Interviewer: The target is a putative quinol monooxygenase from Phenylobacterium sp., with this sequence: MGIGLVVRLKVHPGKGPEFEAAFARQAAGVRANEKGNKLYQLVRSREDKDVYVVMELYDGEADLAVHRDAPHMVENRGVIGPLVAERLGFEIFDAC

The starting design is a 64-residue minibinder: SEDELSEEELEFYFSILKHLEMYFGMDGLEEIASDDSEDDSPEARKMRRAARLYIEYLRAKAAQ

A model of the two together, with the target as the first chain:
Amino acid sequence: MGIGLVVRLKVHPGKGPEFEAAFARQAAGVRANEKGNKLYQLVRSREDKDVYVVMELYDGEADLAVHRDAPHMVENRGVIGPLVAERLGFEIFDAC
Amino acid sequence: SEDELSEEELEFYFSILKHLEMYFGMDGLEEIASDDSEDDSPEARKMRRAARLYIEYLRAKAAQ
């Protein structure tokens, strides 16, 4: 069963460009190495320039496990976290 | 029972939690583990239980 994730967060003021660059490097690794990922997209709120949403779609639960352990994700642990000022939420979906 | 985590369910929720830790840090995981607002579904309970287990795993690893 396909799995969707939506993650909402707010970065520290002025850290948007750094967050976007770090996400882009991570997303490139996802696109190159995770055949089961169908969407790994960052979007920025028009209402609050520090607010972002990460939208993700995987073919199945096994593909999420691949993502969890991927070297490109492990290598970026510790890079993105310090840029996030607030956790706004997350939700898990079944893909239709 | 409905609240038991199979090995497959544990791997699934740990994958989610490791991903969320990247964005939200330990504080966010603690909130997930203790959040019992209005969602009392088996899935929500399993997520909270998995979060407690994952936090304990991370704390044990950090103490080494």

What is the site like?

Designer: The target's strands present hydrophobic residues such as L5, V7 and F90 near charged E56 and R87, with L64, R68 and M73 on adjoining helices. All structures and binding effects here are computed, and only experiments could confirm them.

Interviewer: In binder helix 1, K18 rests against target R68 and forms a salt bridge with D69. Would you expect K18F to destabilise the complex?

Designer: No, it is likely stabilised, and this becomes the working design. The ring gives up the salt bridge but lies against target R68 and M73. It probably helps by covering nonpolar surface and removing a positive charge beside the arginine.

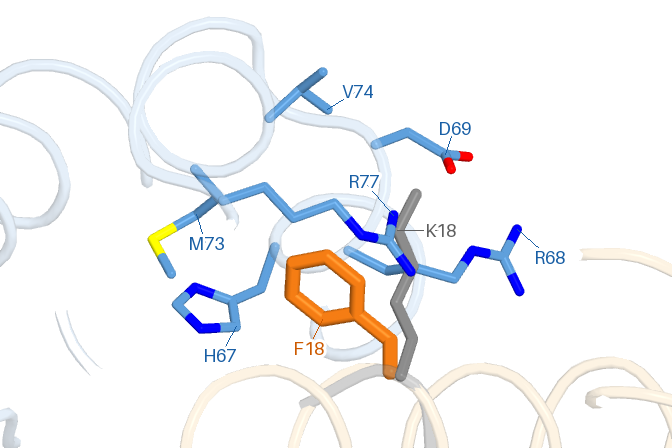
K18F near target R68, D69 and M73, with the old side chain gray, the new one orange and target residues blue. Only one of the repeated predictions is pictured each time, with dashes for its possible hydrogen bonds; the text goes by what most predictions agree on, which may be fewer bonds.

Interviewer: Binder F14 grazes target R68, S15 touches L64 and hydrogen-bonds to R68, Y23 sits among V7, L9, V54 and I80, and E31 pairs with R87. Does F14S+S15R+Y23F+E31D weaken or strengthen binding?

Designer: It is predicted to weaken it. Binder R15 reaches the backbone of target E61 but brings like charge near R68, while the shorter aspartate loses the R87 salt bridge. Either could hurt, though the mutations aren't separated.

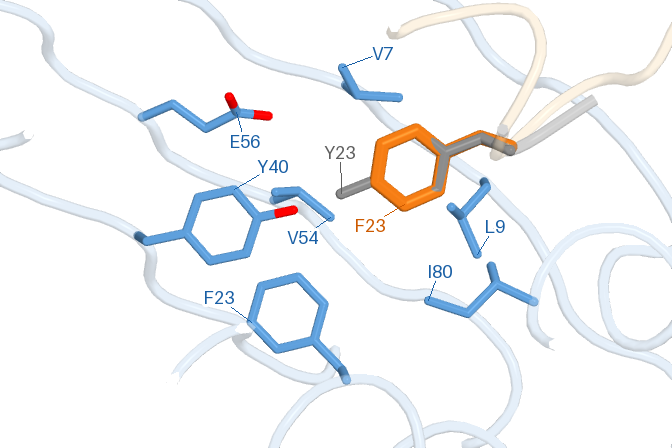
Binder mutation Y23F among target V7, L9, V54 and I80.

Interviewer: Binder M22 touches target M73 and shares a backbone hydrogen bond with G81. D27, in binder helix 2, has no lasting contact. What's the likely effect of M22I+D27Q?

Designer: Likely a gain in binding, and both are kept. Isoleucine preserves those contacts and adds target R77, while binder E21 also meets R77 and binder Y23 hydrogen-bonds to target Y40. The branched side chain may fit better, though the glutamine could contribute without touching the target.

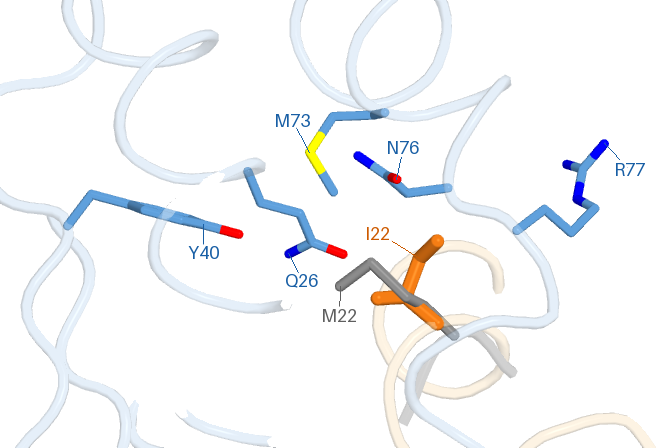
M22I beside target M73 and R77.

Interviewer: Binder F12 touches target E61 and L64, F18 covers R68, M73 and R77, and I22 shares those last two. Binder H19 contacts target L5 and F90 and hydrogen-bonds to E56. Predict the consequence of F12Y+F18G+H19N+I22M for engagement.

Designer: Probably weaker engagement. Tyrosine keeps only target E61, glycine hardly reaches R68, asparagine bonds to H67 instead of E56, and the G81 bond disappears. Thinner packing along helix 1 is a plausible cause.

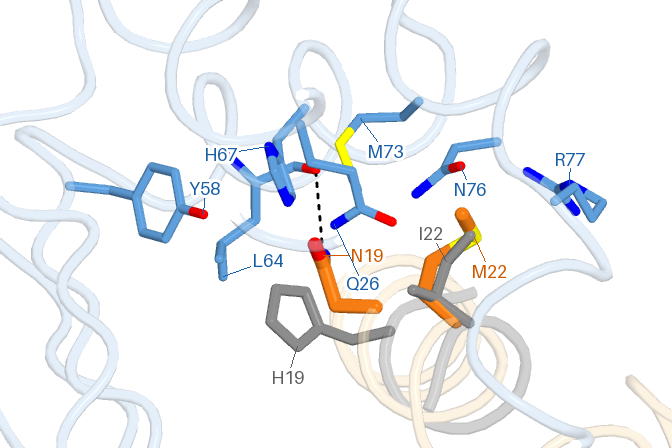
I22M and H19N near target H67, M73 and R77.

Interviewer: So binder H19 still bonds to target E56, while binder F24 lies against target V7, L9, V84 and R87. Assume H19K+F24Y is introduced. Is binding predicted to drop?

Designer: No, it's predicted to rise, and both join the working design. Lysine forms a salt bridge with target E56 and hydrogen bonds with Y40 and H67. Tyrosine stays against V7 and R87 and bonds to the backbone of R8 and G89. Both seem to satisfy polar groups in largely hydrophobic surroundings.

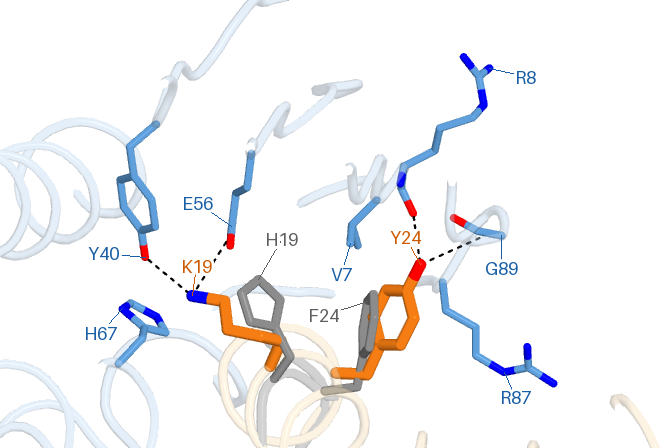
F24Y and H19K with target R8, Y40, E56, H67 and G89.

Interviewer: That K19 changes in the next step, along with binder E11, paired with target R68; I16, touching I92; and E21, paired with R77. Would you expect E11A+I16N+K19A+E21D to destabilise the complex?

Designer: Yes, likely severely. No reliable bound arrangement emerges, so there are no new contacts to read. Removing charged partners while making a hydrophobic position polar may be too much at once.

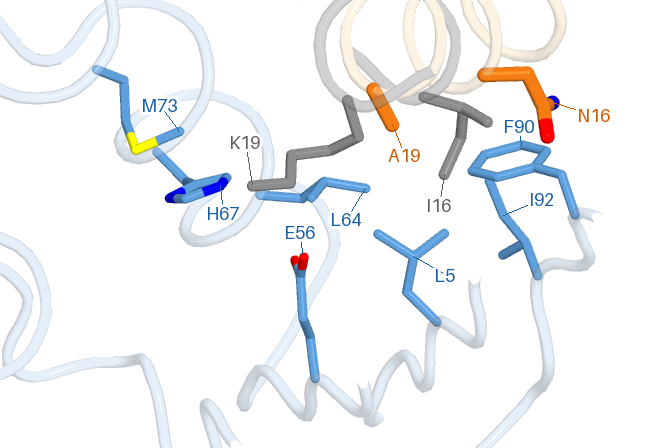
K19A and I16N with target L5, E56, H67 and I92.

Interviewer: Binder F12 now contacts target I3, E61 and L64, and E31 has its salt bridge to R87. Does F12V+E31Q weaken or strengthen binding?

Designer: The prediction is weaker binding. Valine reaches only target E61, and glutamine holds R87 through a hydrogen bond alone. Both lost bulk and lost charge could matter.

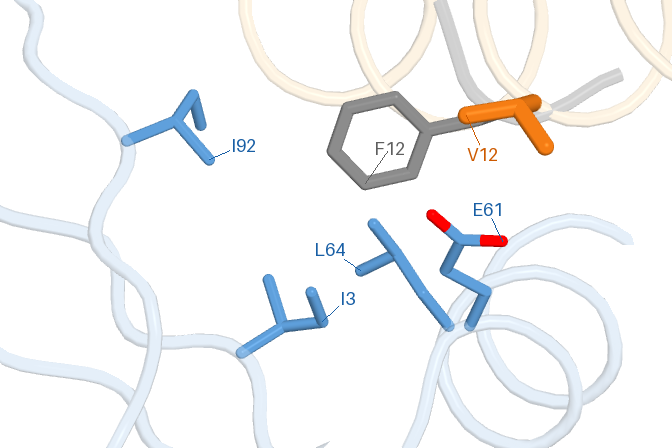
F12V near target I3, E61 and L64.

Interviewer: Binder E21 pairs with target R77, and Y24 bonds to the target's strand backbone. What's the likely effect of E21P+Y24V?

Designer: Likely a large loss in binding, with no dependable placement of the binder. Proline may distort helix 1, and valine has neither tyrosine's reach nor its hydroxyl.

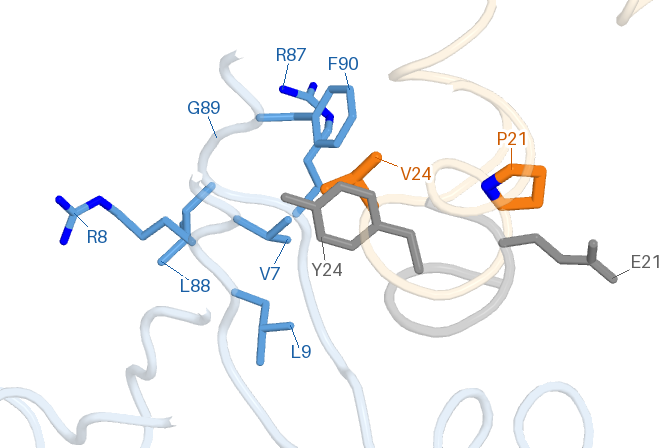
Y24V and E21P with target V7, R8, R87 and G89.

Interviewer: The same two positions change again, together with binder E8, near the like charge of target E61, and helix 3's M47, touching target F90. Predict the consequence of E8P+E21M+Y24A+M47F.

Designer: Probably weaker engagement. Methionine touches target R77 without a salt bridge, alanine only brushes R87, and neither proline nor phenylalanine holds a contact. These losses presumably outweigh any relief of repulsion.

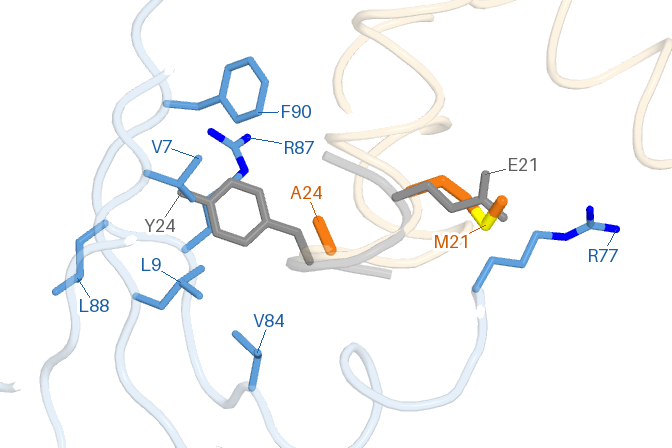
Y24A and E21M near target V7, R77 and R87.

Interviewer: Binder I16 leans on target I92, and F18 on R68, M73 and R77. Assume I16L+F18K is introduced. Is binding predicted to drop?

Designer: Yes, it's predicted to drop sharply, and the binder's position becomes uncertain. Losing the helpful ring probably contributes. But the starting design docks with K18, so the leucine or the changed surroundings may matter too.

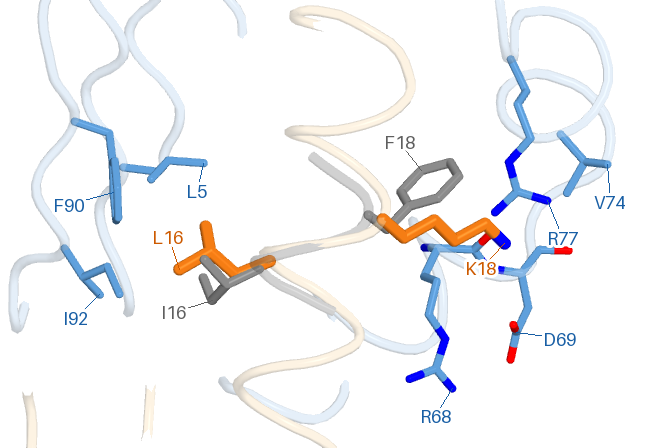
I16L and F18K overlaid on the working design's pose, near target R68, R77 and I92.

Interviewer: Binder S15 touches target L64 and hydrogen-bonds to R68, while Y24 lies against V7 and R87. Would you expect S15D+Y24P to destabilise the complex?

Designer: Yes, likely by a lot, leaving no trustworthy model of the contacts. Proline removes the tyrosine's ring and may disturb the end of helix 1. The aspartate's share is unknown.

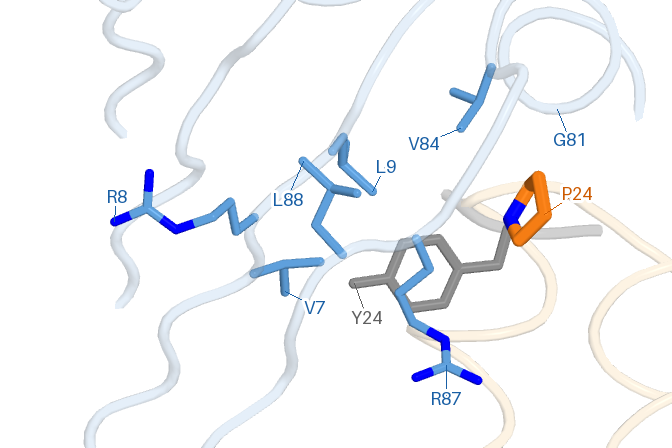
Y24P with target V7, R8 and R87.

Interviewer: Binder F14 skims target R68, K19 bonds to Y40, E56 and H67, and binder L20 and I32 both touch target F90. Does F14L+K19A+L20Y+I32L weaken or strengthen binding?

Designer: Neither; predicted binding is about steady, and the working design stays. The lysine's bonds vanish and binder L32 loses contact, but binder I16, A19, Y20 and Y24 all meet target F90. That packing may compensate, so the lysine appears replaceable in some settings.

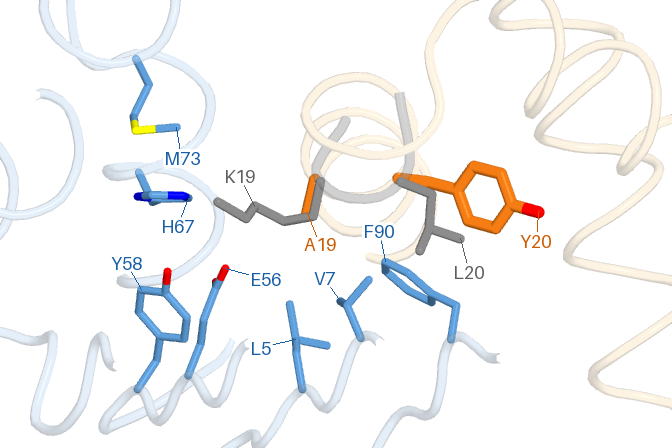
K19A and L20Y near target E56, H67 and F90.

Interviewer: Binder F12 covers target I3, E61 and L64, and F18 covers R68, M73 and R77. What's the likely effect of F12L+F18Q?

Designer: Likely a large loss in binding. Leucine retains only target E61 and glutamine only R68, while binder E11 loses its salt bridge. The broad rings apparently cover surface that these replacements cannot.

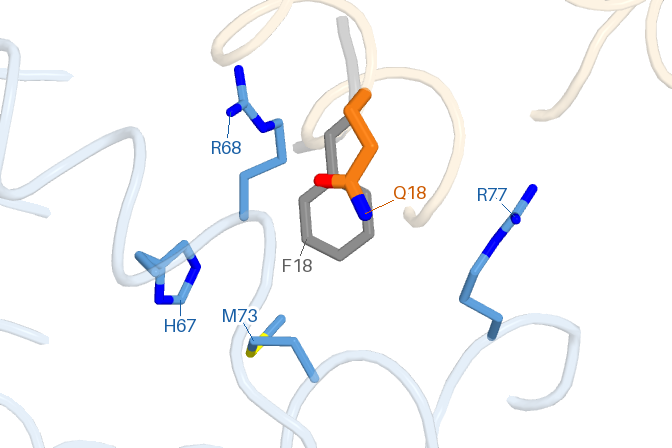
F18Q beside target R68, M73 and R77.

Interviewer: Take binder F12 again, with those same contacts, and Y24, bonded to target R8 and G89. Predict the consequence of F12M+Y24P.

Designer: Probably much weaker engagement, with no convincing docked structure. Both variants containing Y24P behave this way, which casts suspicion on the proline without isolating it.

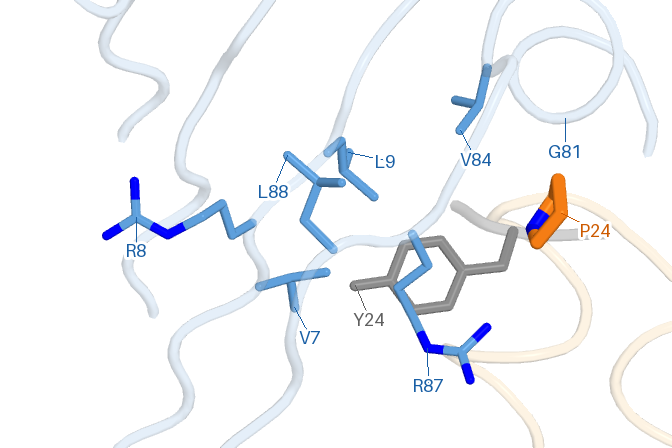
Y24P with target V7, R8, L9 and R87.

Interviewer: Binder E4, in a loop, and L10, in helix 1, make no persistent contact. Binder E11 has a salt bridge and a backbone hydrogen bond with target R68, and M47 touches F90. Assume E4D+L10R+E11N+M47I is introduced. Is binding predicted to drop?

Designer: No, it's predicted to rise, and all four are kept. Asparagine retains the backbone bond to target R68 and replaces the salt bridge with a hydrogen bond. Isoleucine stays on F90, and binder I32 gains target R87. These modest shifts don't clearly explain the gain.

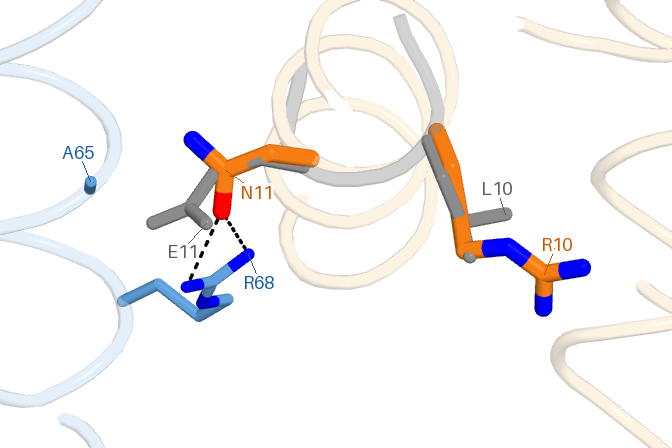
E11N and L10R with target A65 and R68.

Interviewer: Binder Y24 still rests on target V7 and R87 and bonds to R8 and G89. Would you expect Y24D to destabilise the complex?

Designer: Yes, it is likely greatly destabilised. Aspartate gains a salt bridge with target R87 but loses V7 and the backbone bonds, and binder Y23 loses its bond to target Y40. This lone mutation suggests that a charge pair cannot replace the ring and hydroxyl here.

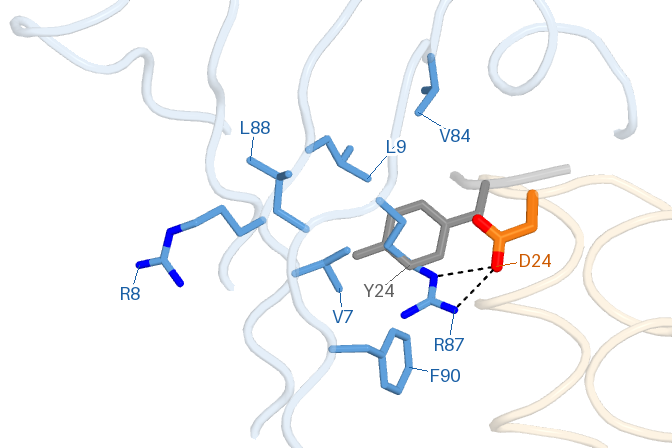
Y24D near target V7, R8 and R87.

Interviewer: Which design comes out best overall?

Designer: The one carrying E4D+L10R+E11N+K18F+H19K+M22I+F24Y+D27Q+M47I, predicted to bind far better than the start: SEDDLSEEERNFYFSILFKLEIYYGMQGLEEIASDDSEDDSPEARKIRRAARLYIEYLRAKAAQ

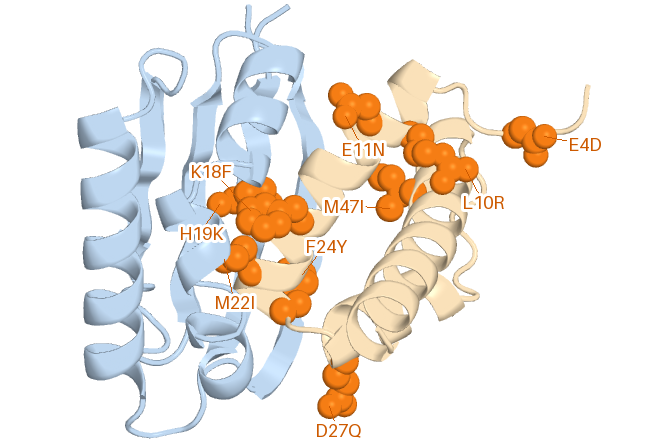
The whole final complex, with the target pale blue, the binder pale orange and side chains that differ from the start as orange spheres.

Interviewer: What does this target want from a binder?

Designer: The predictions favor an interface carried by helix 1, with aromatic side chains along it: F12 on target I3 and L64, F18 across R68, M73 and R77, and Y23 and Y24 against the strands, their hydroxyls finding polar partners. Positions 18 and 24 have the clearest support, because each is also mutated alone.

Among the rings, the favored design has isoleucines at 16 and 22, and a lysine at 19 facing target E56, although extra packing may substitute for it. Small, neutral N11 and S15 hydrogen-bond to target R68, and glutamates at 21 and 31 pair with target R77 and R87. Hydrophobic binder residues L20, I32 and I47 gather around target F90.

The predictions disfavor aspartate at 24, as well as combinations that remove the rings at 12, 18 or 24, put a charge at 15, lose the salt bridge at 31, or place proline at 21 or 24.